The target is a DUF4248 domain-containing protein from Prevotellaceae: MPTLRPYTSMSRTRLAQLYCPDVTPRHAWRTLKAWMDRCRPLLARLRSLGYDGRQRILSPAMVAAIAEYLGEP

The starting binder is a nanobody (VHH): QVQLVESGGGLVQPGGSLRLSCAASGFTFKDFPMTWVRQAPGKGPEWIATISSEGITTYDDSTKGRFTISRDNAKNTLYLQMTSLKPEDTALYYCAKLNLYDGRRIYLEYGYRGPGTQVTVSS

This is the structural model for those sequences.
Amino acid sequence: MPTLRPYTSMSRTRLAQLYCPDVTPRHAWRTLKAWMDRCRPLLARLRSLGYDGRQRILSPAMVAAIAEYLGEP
Amino acid sequence: QVQLVESGGGLVQPGGSLRLSCAASGFTFKDFPMTWVRQAPGKGPEWIATISSEGITTYDDSTKGRFTISRDNAKNTLYLQMTSLKPEDTALYYCAKLNLYDGRRIYLEYGYRGPGTQVTVSS
């Protein structure tokens, strides 16, 4: 059985909390952002999707890219 | 368990071409983005290109237009077609499986890598 998930829009903080559930939302986002910034292939993909670091809400395609490149939370 | 084995490197003259291959096993190849990285002696690793599970390619500016990443999911194989090779392309070329998250910490750099294949561009 495939385990593909339909990704939906969500806030960057909510996505970060899925990766880092045991810290504050602000700390979770700072952590996820640090991981994203260190993954040049992911940043290149996100920029092609319109990402500029200012988005508080991530599009479904951006969420999918993060999960694909960093791994599922 | 993840295994990546690169091949196709060698000695070429400037302006020449090579096609590198990366044979993958130990994971569901089609589900993961795959990456080429190179490292010249005394330098840090340099990202070249990545291809997503869906076939979307991204390239570092230094090799854009000269190198083409592709994959054959039926053969579990990643490719790098290199053209217009220059002496500064001399390096050990690795493929890498991007999956940096392990539930506890994120790995740096490019995840799992193969041992690499040497490309030497020299007159």

Numbering runs sequentially along each chain rather than by an antibody scheme. All structures and binding outcomes here are computed estimates, and none has been measured.

The site is mostly helical. Binder P33, T50 and L98 gather around target Y69, while framework W47 covers target R40, P41 and A44, and binder D60 forms a salt bridge with that arginine. In CDR3, Y101 lies against target Y19, W35, E72 and P73. Each design modifies the best binder so far, called the reference.

## Design 1

The sequence containing T50R+L98V+Y101E is predicted to bind more loosely. In the reference, T50 and L98 touch target P41 and Y69, and Y101 hydrogen-bonds to the backbones of target Y19 and L70. Adding charges beside these largely nonpolar surfaces may be costly, but the variant has no reliable pose to confirm this.

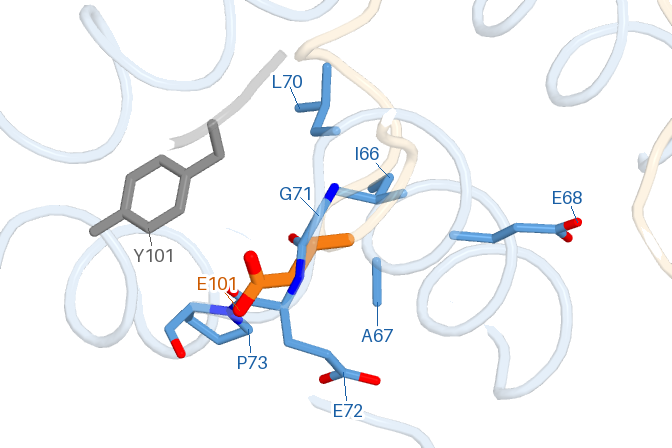
Y101E on the earlier pose near target L70 and E72, with the old side chain gray, the new orange and target residues blue. Here and below, any dashes link polar atoms that lie close in one sampled model; the text goes by what most predictions agree on, which may be fewer bonds.

## Design 2

Carrying S53K+I106R, the binder is expected to attach more firmly, and it becomes the reference. In CDR2, K53 keeps the backbone hydrogen bond to target E68 and trades serine's side-chain bond for packing, perhaps helped by opposite charges. R106 only grazes target W35, where isoleucine packed. Binder Y107 now rests on target W35 and R38 and hydrogen-bonds to the latter's backbone, while binder S52 and L108 lose contacts. Either change could account for the gain.

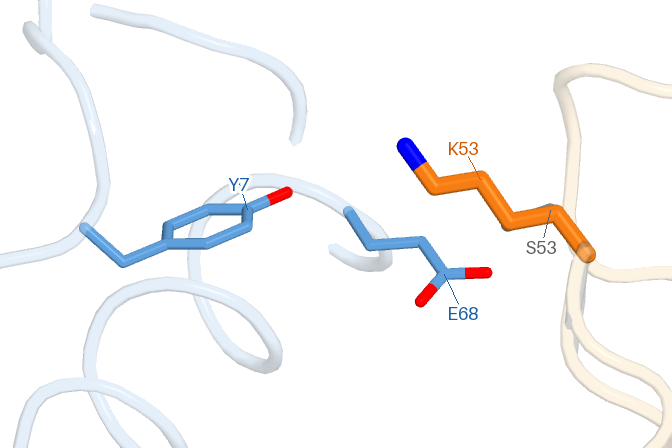
S53K beside target Y7 and E68.

## Design 3

The prediction is that T58N+R106Y greatly weakens binding. T58 in CDR2 rests on target A44, which may suit threonine's methyl group better than a polar amide. With no dependable new pose, the tyrosine at 106 is equally suspect.

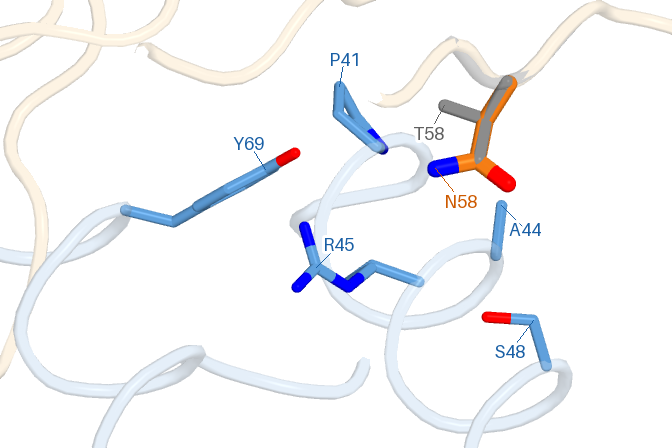
T58N on the earlier pose near target A44, R45 and S48.

## Design 4

The P33K+T58Y+R105N variant loses much of its predicted affinity and cannot be placed with confidence. It removes the charge pairing R105 with target D22. It also puts larger side chains where P33 meets target E68 and Y69 and where T58 meets target A44, possibly crowding both spots.

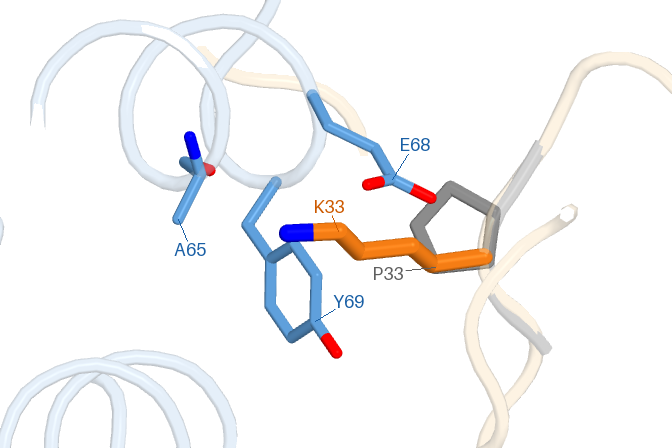
P33K on the earlier pose near target E68 and Y69.

## Design 5

Against the reference, T58D+R106V loses heavily on computed binding. An acid replaces the threonine on target A44, and valine replaces an arginine that only brushes target W35. No convincing pose emerges, and these modest old contacts do not explain so large a loss.

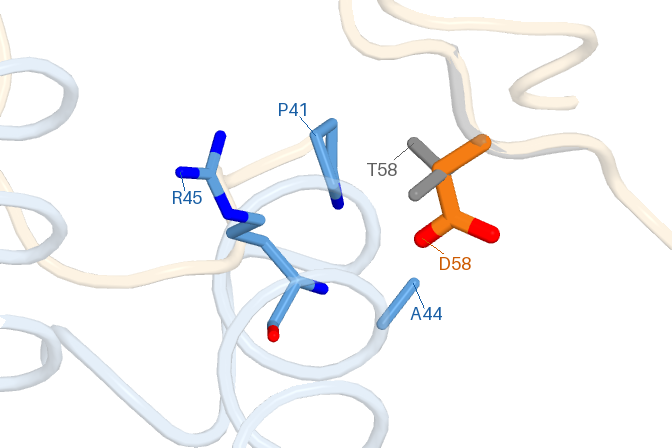
T58D on the earlier pose near target A44 and R45.

## Design 6

The sequence containing T35F+Y101F+Y107F is modelled as binding far more loosely, with an uncertain pose. Both tyrosines lose the hydroxyls that bond to target backbone, Y101 at target Y19 and Y107 at target R38. Binder T35, at the edge of target P41, also becomes a ring that may not fit.

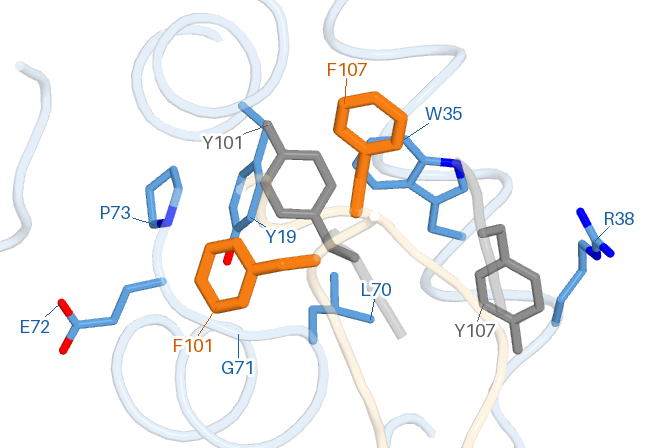
Y101F+Y107F on the earlier pose near target Y19, W35 and R38.

## Design 7

Carrying F32I+R105Y+Y110F, the binder is predicted to attach much less firmly. R105 gives up its salt bridge to target D22, and Y110, against target P41, loses its hydroxyl. F32 has no lasting target contact but might support the shape of CDR1. Without a trustworthy pose, the cause stays open.

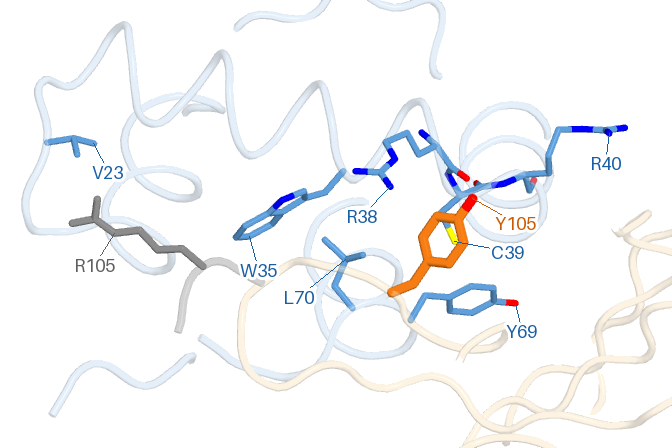
R105Y on the earlier pose, with target V23, W35 and R38.

## Design 8

The expectation is that T58D+Y101F+Y107V sharply weakens binding. Besides altering the contact with target A44 and removing Y101's hydroxyl, it deletes the ring spanning target W35 and R38. The pose is unresolved, so a role for that ring is only an inference.

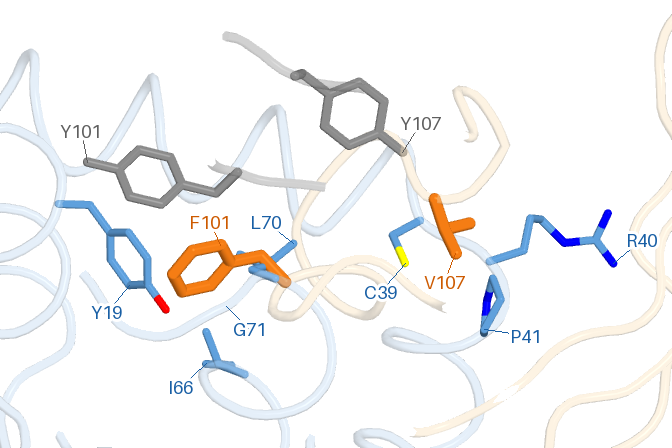
Y101F+Y107V on the earlier pose, with target Y19, C39 and L70.

## Design 9

The T58D+N99G+Y101F variant gains predicted affinity and becomes the reference. D58 keeps the contact with target A44 and reaches positively charged target R45. N99 only skimmed target Y69 and L70, whereas G99 makes a backbone-to-backbone hydrogen bond with that tyrosine.

CDR3 rearranges its other contacts too. F101 holds none steadily in this model, and binder L100 and Y110 loosen from target C39 and P41. Binder Y107 exchanges its hydrogen bond for packing against target C39 and L70.

Design 8 shares T58D+Y101F, so the difference lies in adding G99, keeping Y107, or both. Glycine may let the loop adopt a shape that asparagine resists.

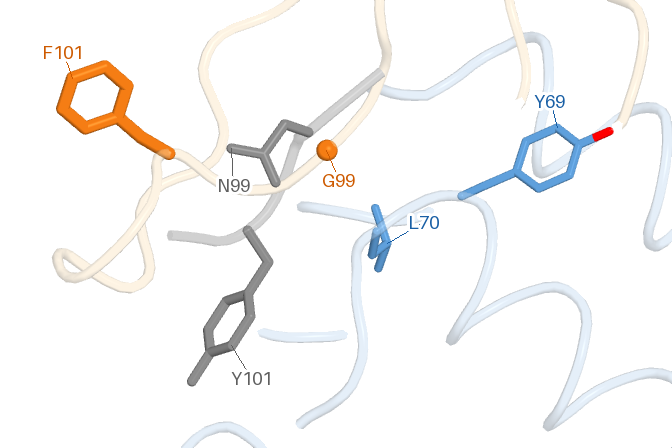
Y101F+N99G near target Y69 and L70, with the old binder laid onto the new pose.

## Design 10

Against the reference, I56L+L98Y is expected to lose badly on binding. I56 leans on target R45, and L98 sits against target P41 and Y69. Tyrosine may be too bulky there, although the new arrangement is too uncertain to tell.

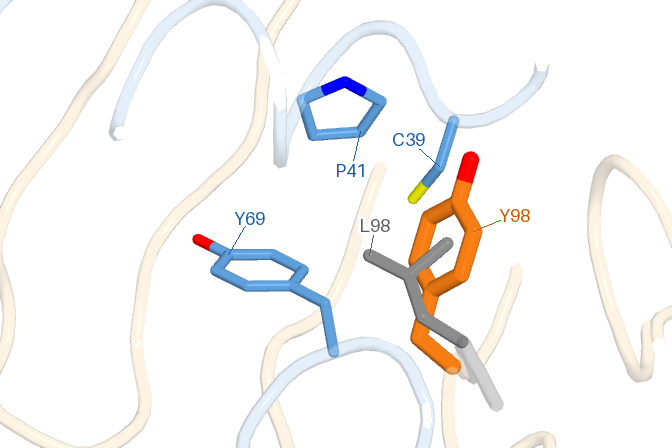
L98Y with target C39, P41 and Y69.

## Design 11

The sequence containing P33D+K53D+E109Y is computed to bind far more loosely. P33 and K53 both contact target E68, so aspartates would plausibly repel it. Binder E109 also forfeits a salt bridge with target R38. No reliable pose separates these explanations.

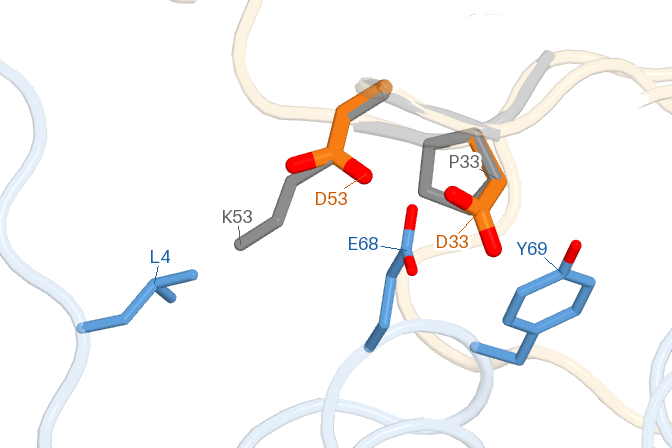
P33D+K53D on the earlier pose near target E68 and Y69.

## Design 12

Carrying K30R+E54D+D58E, the binder is predicted to attach about as firmly, so the reference stays. Every change preserves charge. Binder positions 30 and 54 make no persistent target contact before or after, and E58 touches target A44 and R45 as aspartate does.

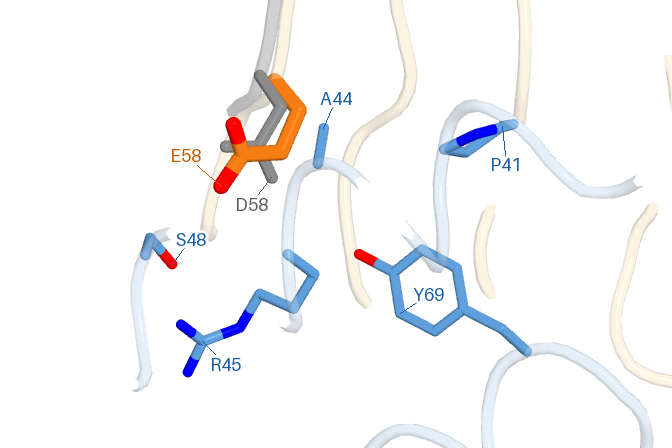
D58E beside target A44, R45 and S48.

## Design 13

The modelling suggests that T50S+I56Y+R105Q greatly weakens binding, leaving no clear pose. Serine lacks a methyl group that may help T50 fit against target P41 and Y69. Tyrosine adds bulk beside target R45, while R105 only grazes target W35 in this reference.

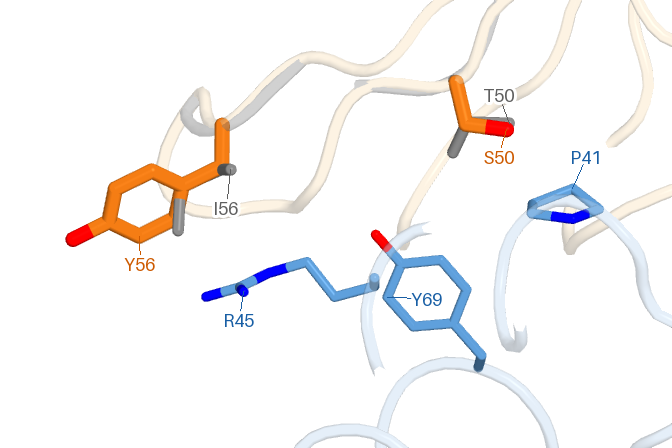
T50S+I56Y on the earlier pose near target P41, R45 and Y69.

## Design 14

The P33E+K53Y+Y110Q variant suffers a large loss of predicted affinity. As in design 11, an acid arrives and a lysine leaves beside target E68, suggesting a charge mismatch, though the pose is again doubtful. Y110 has only glancing contact with target R40 and P41 beforehand.

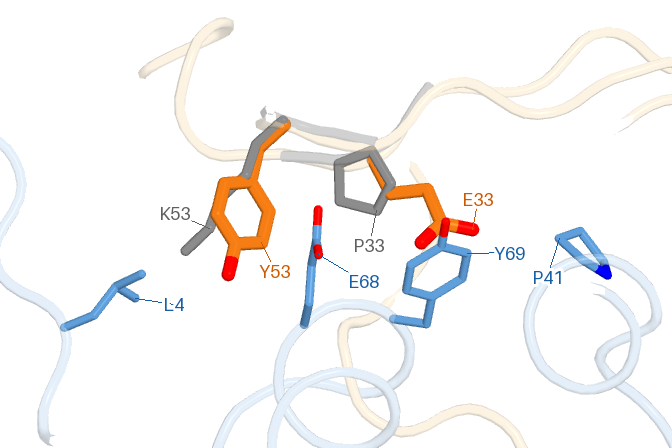
P33E+K53Y on the earlier pose near target E68 and Y69.

## Design 15

Against the reference, I56F+R106V+L108P wins on predicted binding, and all three changes are kept. F56 retains the packing on target R45, offering arginine a flat ring. V106 settles against target W35, a suitably hydrophobic partner, where R106 had no stable contact. Position 108 has none either way, though proline may stiffen the loop. Binder S52 regains target Y69, while binder Y107 leaves target W35, C39 and L70.

This binder contains both D58 and V106, the pair that fares poorly in design 5, so their effect appears to depend on the surrounding sequence.

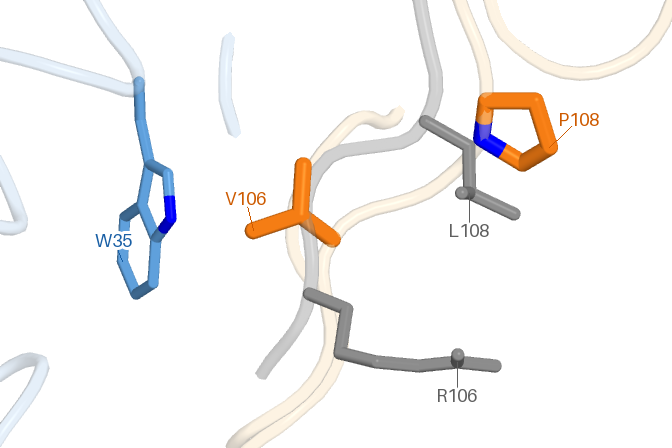
R106V+L108P with target W35.

## Design 16

The sequence containing L98R+F101Y+Y110A is predicted to bind far more loosely, with no credible pose. Arginine brings charge to leucine's place against target P41 and Y69, and alanine removes a ring from that same proline. In this reference F101 packs against target Y19, W35, L70 and P73. Earlier references accommodate tyrosine there, making the other changes likelier causes.

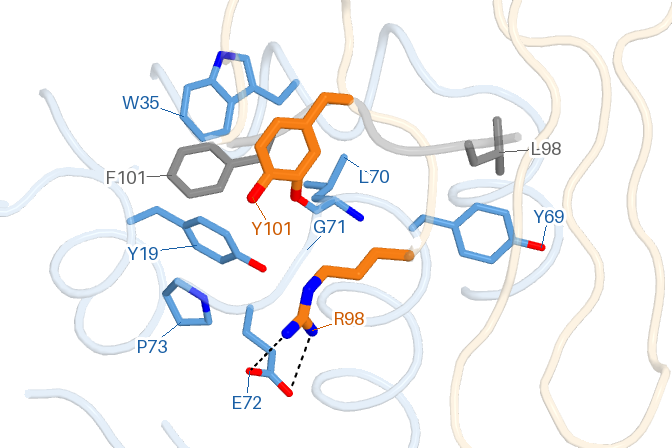
F101Y+L98R with target Y19, W35, Y69 and L70.

## The final design

Design 15 is the best overall, with far better predicted binding than the start: QVQLVESGGGLVQPGGSLRLSCAASGFTFKDFPMTWVRQAPGKGPEWIATISKEGFTDYDDSTKGRFTISRDNAKNTLYLQMTSLKPEDTALYYCAKLGLFDGRRVYPEYGYRGPGTQVTVSS

Relative to the start, it carries S53K+I56F+T58D+N99G+Y101F+I106V+L108P. In its confidently modelled interface, D58 forms a salt bridge with target R45 and a hydrogen bond to target S48.

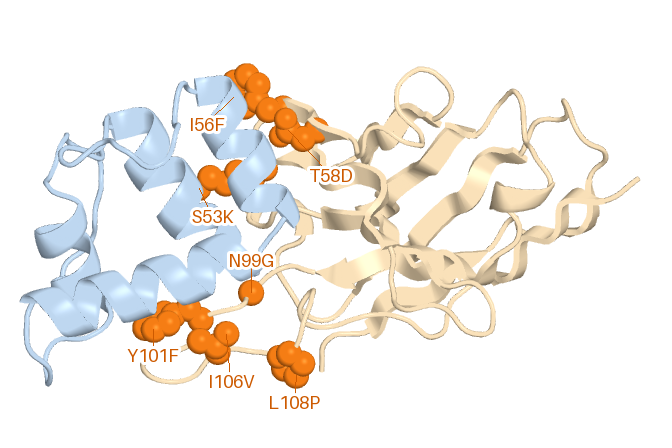
The final complex, with the target pale blue, the binder pale orange and side chains that differ from the start as orange spheres.

## What this target wants

The predictions favor an uncharged core around target P41 and Y69, supplied by binder P33, W47, T50, L98 and Y110. In CDR3 they favor an aromatic residue at 101 against target Y19, W35 and L70, together with glycine at 99 and a small hydrophobic side chain at 106. Around this core they favor complementary charges: K53 near target E68, D60 at target R40, and either acid at 58, alongside F56, at target R45.

They disfavor designs that bring acids near target E68 or alter size or charge at binder positions 33, 50 and 98. Because every change is tested in combination, these preferences for single positions remain inferences.